# Fitting a minibinder to a nuclear transport factor 2 family protein

How does a small protein grip a surface that is part oily and part polar? The site on this nuclear transport factor 2 family protein, from a Thermoleophilia bacterium, centers on a helix in which hydrophobic side chains mingle with histidine, arginine and amides. A binder must cover nonpolar surface while supplying partners for any polar groups it takes away from water.

Target sequence: MTTMVMDTTQTPTDAITRHVVGQVINAIAARDWDSLELTVAADMVYWRPGTSDRVDGATGYVAQWRRFVEETSELSYRPHTVMVQGDTAMVEATAEGRWKDGSRLNYSLVTVMRVAGGRLVEEREYIVPRTQA

Starting 86-residue minibinder: MKKIKLKVKIAGEKFEIILEKPKDKKANFPDLDADGVYYSTLRFKLDGKEIKIGFSYFPKYGILIINEADKKGKFKRINPDEKEIK

Folding the sequences together gives this model.
Amino acid sequence: MTTMVMDTTQTPTDAITRHVVGQVINAIAARDWDSLELTVAADMVYWRPGTSDRVDGATGYVAQWRRFVEETSELSYRPHTVMVQGDTAMVEATAEGRWKDGSRLNYSLVTVMRVAGGRLVEEREYIVPRTQA
Amino acid sequence: MKKIKLKVKIAGEKFEIILEKPKDKKANFPDLDADGVYYSTLRFKLDGKEIKIGFSYFPKYGILIINEADKKGKFKRINPDEKEIK
């Protein structure tokens, strides 16, 4: 690995993508729905491959996360790996906690995010329920 | 520098916006950003409608991203020294 191209993670596109991903994560964690709406494209698409779950548009996307947070009593989201290349990022994370009905929330997540125009335009989320080993 | 001031004019009104570096509290992001982004939001009312605008500034690249709800994002090239005037 040469360090003469040592700013590839600091190219304008990479830097913008990383920032947008961070804003999405931080806005949800802070329950700052206004900031989340400002960070996603009006016509963005969220979907869960392998399911029929799909949300079109920023309004529905924000509402989905607002509802998710409001339905939990405890929630910890920990990103473990963030990879950014160009307009695309992958976030590997763990979500742990409890729904308000007392049942456990325990997932391993991989989220692929695409950024354009300084906003999130697509999010694909792979959700794997965790079982204790 | 921990803060950057921007003076902007929106719909005929002048605003002074203070941008700050995001906190790196979500753990596993690499700390890659010695000259990274500064961010803030501006909220105000115009004709009884609340307007919310997000500003993200990358001084290393001279890029300012301006995001308003329900509108396409805007990119501007600016010199940060020109935007630090009080």

All structures and binding effects here are model predictions, not experimental findings. Each trial mutates the best binder so far, called the parent, and is compared with it.

## Trial 1: L32F/S56T

Binder L32, in a loop, packs on target R18, while strand residue S56 hydrogen-bonds to target H19 and rests against it. Given L32F/S56T, the variant is expected to fall short of the parent. It has no reliable docked pose. Both mutations add bulk beside the helix, and either could crowd it.

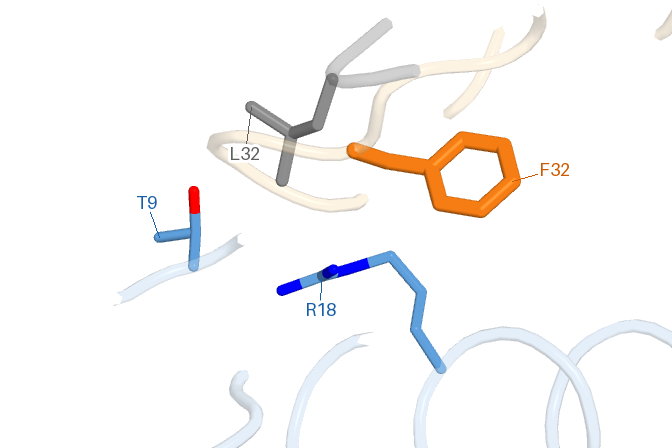
L32F near target T9 and R18, overlaid on the parent's pose, with the old side chain gray, the new one orange and target residues blue. The close-ups each come from a single predicted structure, whose polar contacts are dashed; only those that persist from model to model count as bonds in the text.

## Trial 2: V37L/K71E

In the binder's loops, V37 packs on target H19 and K71 makes a backbone hydrogen bond to target R119. The prediction for V37L/K71E is a much worse binder, with no dependable placement. Leucine may fit the histidine poorly, or the new glutamate may repel target E37.

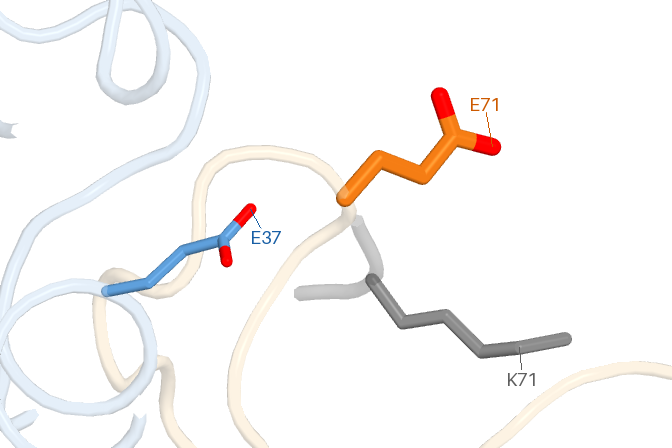
K71E near target E37, overlaid on the parent's pose.

## Trial 3: Y61S

Binder loop residue Y61 lies against target Q10 and P12, where the helix begins. For Y61S, predicted binding deteriorates sharply, and the pose becomes uncertain. Aromatic rings stack well on proline, and serine probably leaves that surface uncovered.

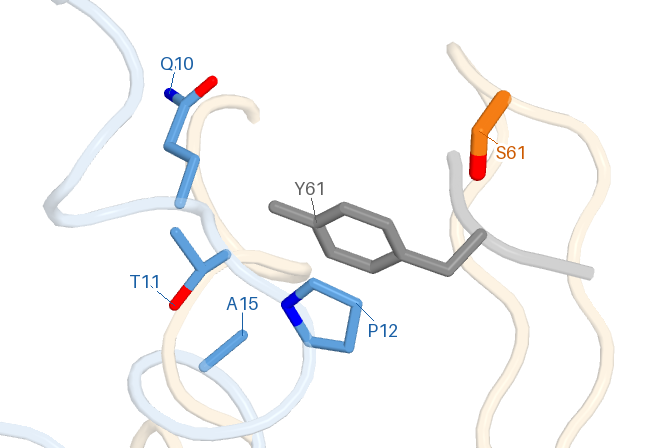
Y61S beside target Q10, T11, P12 and A15, overlaid on the parent's pose.

## Trial 4: Y61T

The same tyrosine, covering target Q10 and P12, now becomes threonine. The computed effect on binding is strongly unfavorable, and no convincing complex emerges. An extra methyl group relative to serine apparently cannot replace the ring's broad face.

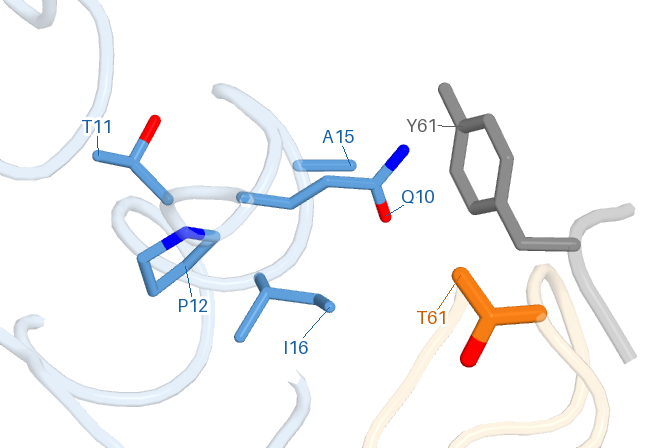
Y61T with target Q10, T11, P12, A15 and I16.

## Trial 5: L32Q/Y61L

These mutations replace the binder leucine on target R18 and the tyrosine on target Q10 and P12. With L32Q/Y61L, the binder is predicted to hold the target less strongly. Its placement is unresolved. Leucine preserves some hydrophobic bulk at 61 without the flat ring, but the polar glutamine at 32 could also be responsible.

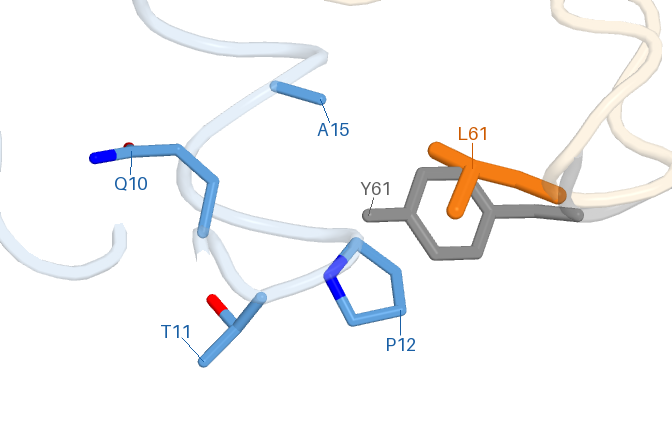
Y61L with target Q10, T11, P12 and A15.

## Trial 6: V37I/E68P

Binder V37 touches target H19, and strand residue E68 hydrogen-bonds through its backbone to target R119. Modelled against the target, V37I/E68P shows a large loss in affinity and no trustworthy pose. Proline lacks an amide hydrogen and often distorts strands, so it may disrupt that bond, although isoleucine's contribution cannot be separated out.

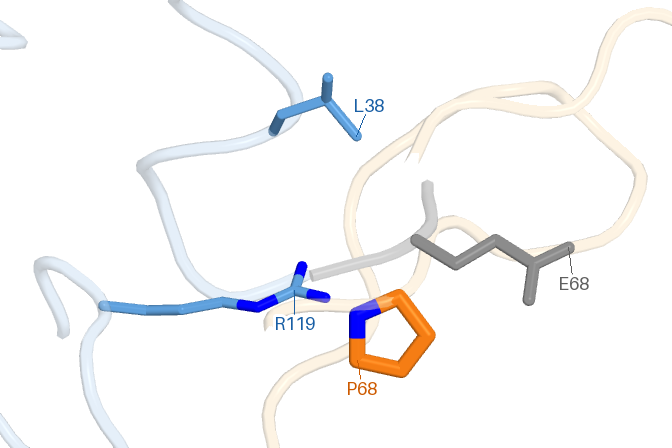
E68P near target L38 and R119, overlaid on the parent's pose.

## Trial 7: K26A

Binder loop residue K26 packs on target A29. Given K26A, the variant is expected to surpass the parent, and it becomes the new parent. The alanine only grazes target A29, so added contact here does not explain the gain. Perhaps removing a long, charged side chain lets the loop settle more easily.

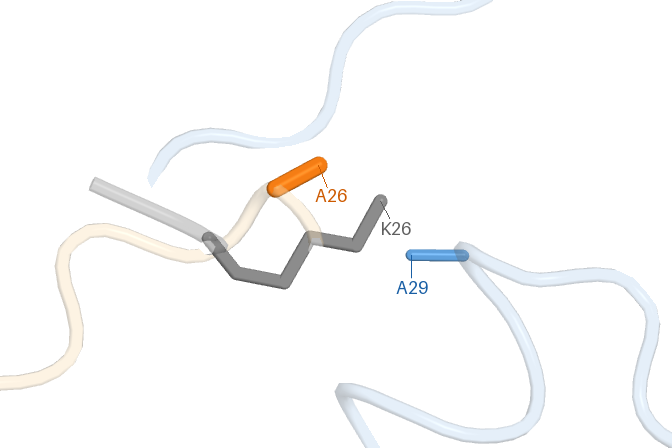
K26A beside target A29, with the old binder overlaid on the new pose.

## Trial 8: L32F/Y61K

In this parent, binder L32 sits on target G22, and Y61 on target P12 and A15. L32F/Y61K comes out as a much worse binder in the prediction, without a settled pose. Lysine trades the ring for a flexible, charged chain, and phenylalanine may be too bulky against the helix. Either could be at fault.

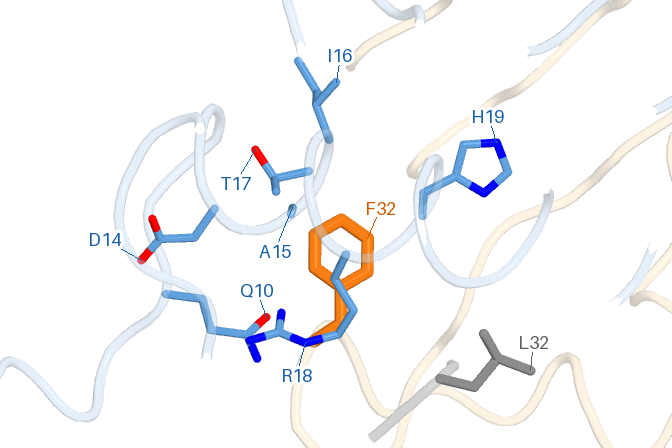
L32F near target A15, R18 and H19, overlaid on the parent's pose.

## Trial 9: N67W

Binder strand residue N67 hydrogen-bonds to the backbones of target L38 and G118, and both bonds to and packs on target R119. For N67W, modelled binding deteriorates severely, leaving no credible docking arrangement. Asparagine's compact amide can both donate and accept hydrogen bonds. Tryptophan probably cannot reproduce that network or fit the space.

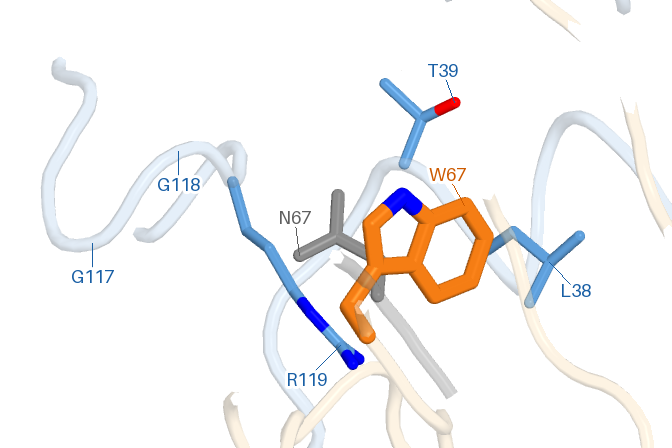
N67W among target L38, G118 and R119, overlaid on the parent's pose.

## Trial 10: K52R/E68K

Binder strand residue K52 packs on target D34 and forms a salt bridge with it, while E68's backbone bonds to target R119. The predicted effect of K52R/E68K is unfavorable. R52 bridges to both target D34 and E37, and K68 keeps the backbone bond. However, the pose shifts, parting binder D35 from target A15 and binder F75 from target G117. The extra salt bridge may not repay that lost packing.

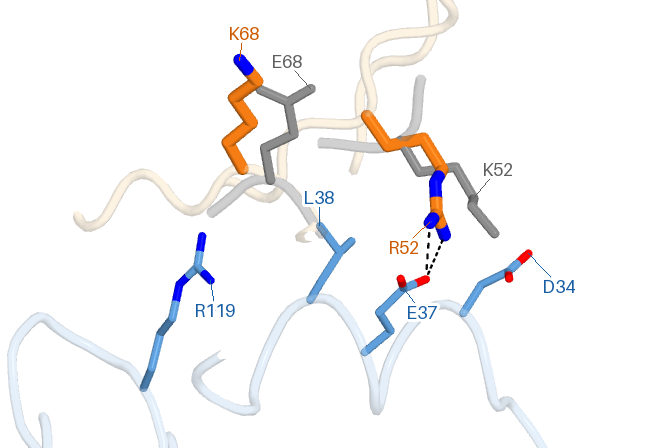
K52R/E68K with target D34, E37, L38 and R119.

## Trial 11: I53W

Binder strand residue I53 only brushes target L38. With I53W, the binder is expected to attach far less strongly, and its position is uncertain. Light contact need not mean spare room: tryptophan may collide with the target or disturb the binder's own packing.

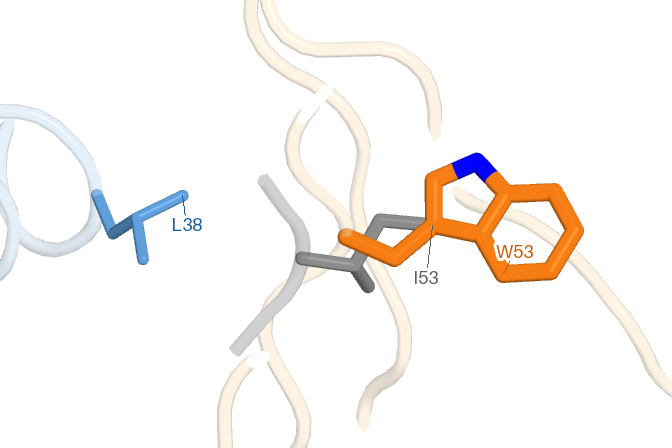
I53W near target L38, overlaid on the parent's pose.

## Trial 12: A27I/D33F

In the binder's loop, A27 just reaches target I25 and N26, and D33 has no lasting target contact. Modelled against the target, A27I/D33F shows a gain in affinity and becomes the parent.

I27 packs on target I25, A29 and P79, while F33 covers target G22 and N26. Binder K23 and K25 gain backbone hydrogen bonds to target N26, although binder D35 loses target A15 and R18, and Y61 leaves target A15. The likely benefit is hydrophobic coverage, with glycine's missing side chain making room for a ring. Neither mutation can be credited alone.

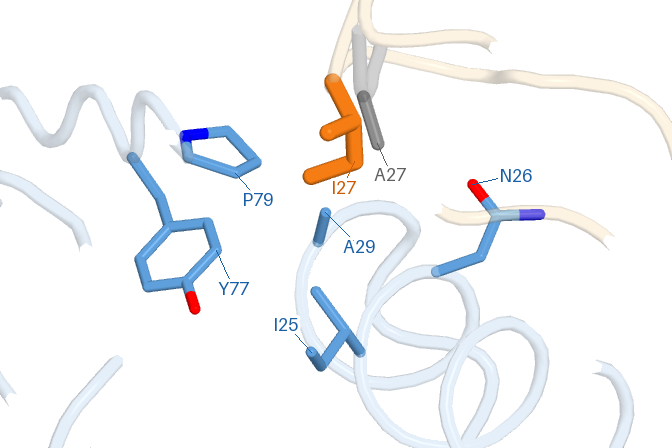
A27I with target I25, N26, A29, Y77 and P79.

## Trial 13: D24W/K60E

Binder D24 skims target N26, and K60, also in a loop, has no persistent target contact. Given D24W/K60E, the variant is expected to fall far short of the parent. No reliable pose is found, and the sparse original contacts do not explain the loss.

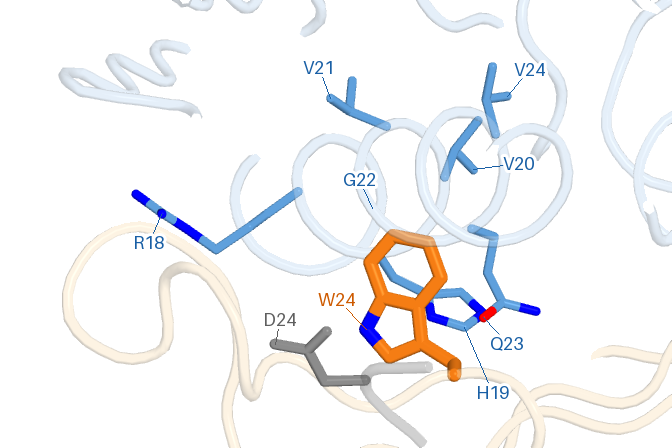
D24W and target helix residues R18 through V24, overlaid on the parent's pose.

## Trial 14: V37A/K45E

Binder V37 rests on target H19, whereas strand residue K45 makes no regular target contact. The prediction for V37A/K45E is a much worse binder. A37 still touches the histidine, E45 stays uninvolved, and binder Y61 gains target T11 and A15. Binder K25, however, loses its contacts with target N26 and its salt bridge to target D32. Thinner packing at 37 or the charge reversal could be behind this rearrangement.

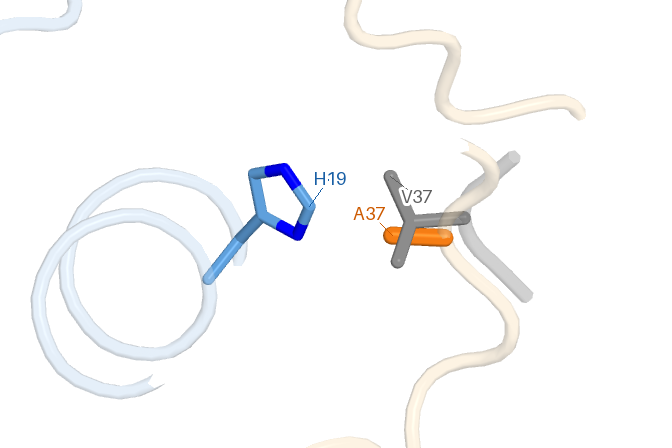
V37A beside target H19.

## Trial 15: L32N/A34V

Binder L32 now packs on target G22, I25 and V82, and its loop neighbor A34 on target R18 and H19. For L32N/A34V, predicted binding deteriorates greatly, with no well-defined complex. Asparagine brings a polar group to an oily patch, and branched valine may overfill alanine's space.

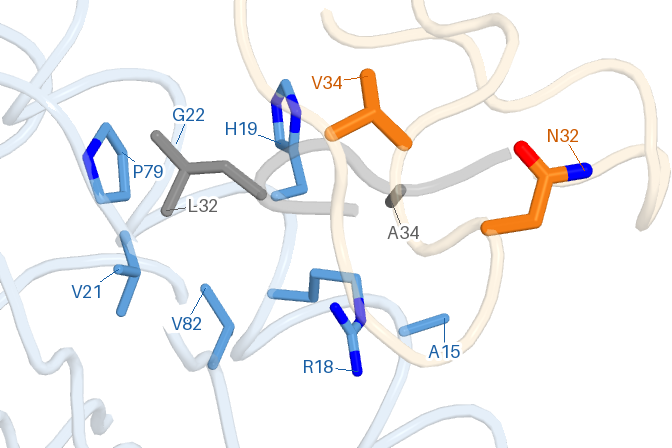
L32N/A34V near target R18, H19, G22 and V82, overlaid on the parent's pose.

## Trial 16: F33W/A34S

Binder F33 covers target G22 and N26, while A34 meets target R18 and H19. The computed effect of F33W/A34S is strongly unfavorable. W33 covers the same residues, and S34 hydrogen-bonds to the backbone of target A15 and touches target H19, but no longer R18. Binder K23 and K25 lose their backbone bonds to target N26. The larger ring or the new hydroxyl may displace the loop.

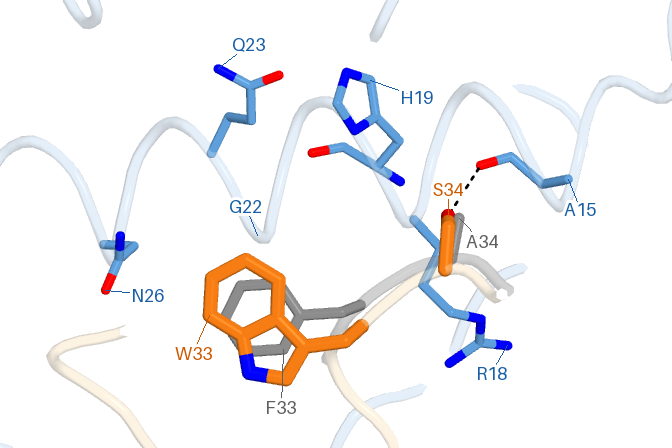
F33W/A34S with target A15, R18, H19, G22 and N26.

## Trial 17: Y39Q/F75I

Binder strand residue Y39 packs on target H19 and Q23, and loop residue F75 on target G117 and G118. With Y39Q/F75I, the binder is predicted to hold the target more strongly, and it becomes the parent.

Q39 still packs on target H19 and now hydrogen-bonds to target Q23, while I75 has no sustained contact. Binder A26 gains target A30, I63 gains target I16, and I27 replaces K23 and K25 as the backbone partner of target N26. Pairing amide with amide plausibly helps, but so might removing the ring at 75.

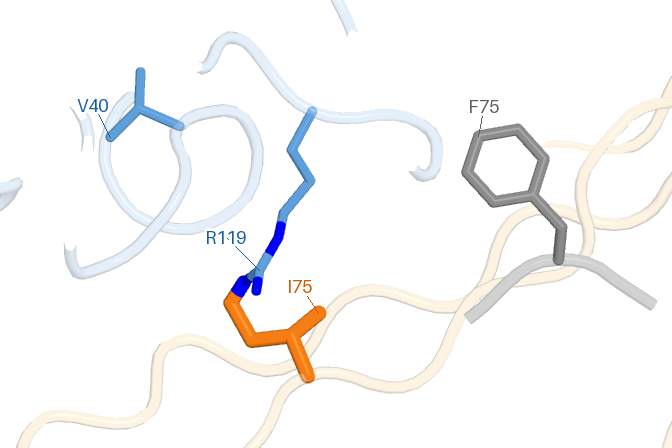
F75I near target V40 and R119, with the old binder overlaid on the new pose.

## Trial 18: D24W/N67L

Binder D24 now has no consistent target contact, while N67 bonds to the backbones of target L38 and G118 and packs on target R119. Modelled against the target, D24W/N67L shows a large loss in affinity.

W24 packs on target N26, but binder A26 and I27 lose their backbone bonds to it, and I27 leaves target A29. L67 keeps the packing on target R119 without the hydrogen bonds. Losing the amide probably matters, as with N67W, though W24 may also intrude.

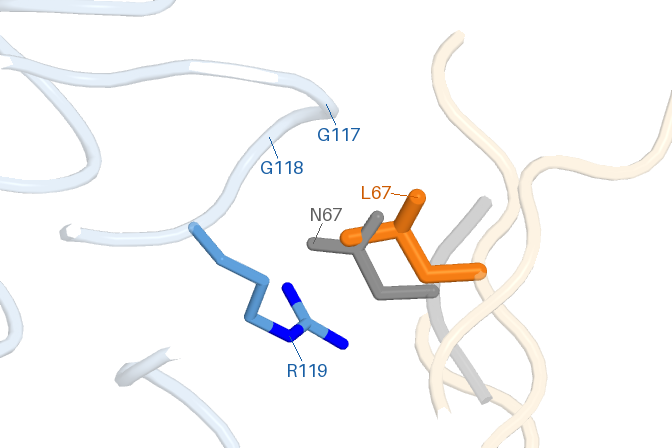
N67L near target G117, G118 and R119, with the old binder overlaid on the new pose.

## The best design

The best design carries K26A/A27I/D33F/Y39Q/F75I. It is predicted to bind far better than the starting design, with a confidently modelled interface.

Final sequence: MKKIKLKVKIAGEKFEIILEKPKDKAINFPDLFADGVYQSTLRFKLDGKEIKIGFSYFPKYGILIINEADKKGKIKRINPDEKEIK

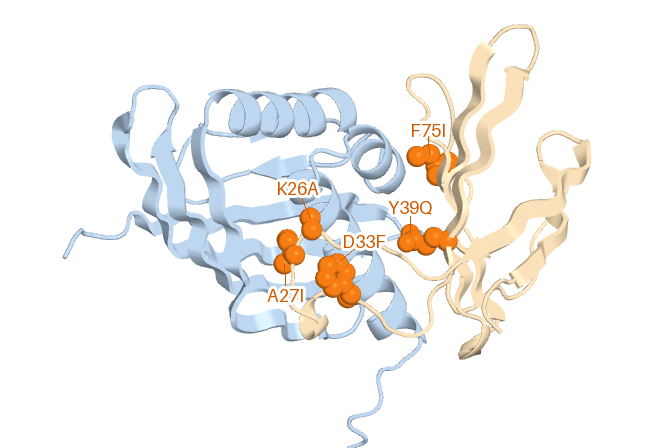
The whole final complex, with the target pale blue, the binder pale orange and side chains that differ from the start as orange spheres.

## What this target wants from a binder

The predictions favor a hydrophobic binder loop over target G22, I25, A29, P79 and V82, built from I27, F29, L32 and F33. Alanine suits binder position 26, and the backbones of 26 and 27 bond to target N26.

Around target H19, the favored binder keeps compact A34 and V37, with Q39 and S56 hydrogen-bonding to target Q23 and S56 also to the histidine. Most of these preferences come from paired mutations and remain tentative.

The clearest evidence favors a ring at binder 61, where tyrosine covers target P12, and a small amide at 67, where asparagine bonds to the backbones of target L38 and G118. Binder F58, I63 and I65 pack on target I16, R43 and K52 form salt bridges with target D34, and the backbone at 68 bonds to target R119. The individual importance of these contacts is untested.

The predictions argue against small polar residues at binder 61 and tryptophan at 53 or 67. Less certainly, they disfavor tryptophan at 24 or 33, polar or aromatic replacements at 32, resizing V37, and proline at 68. Above all, they caution against buying a new contact at the cost of the packing and backbone bonds around it.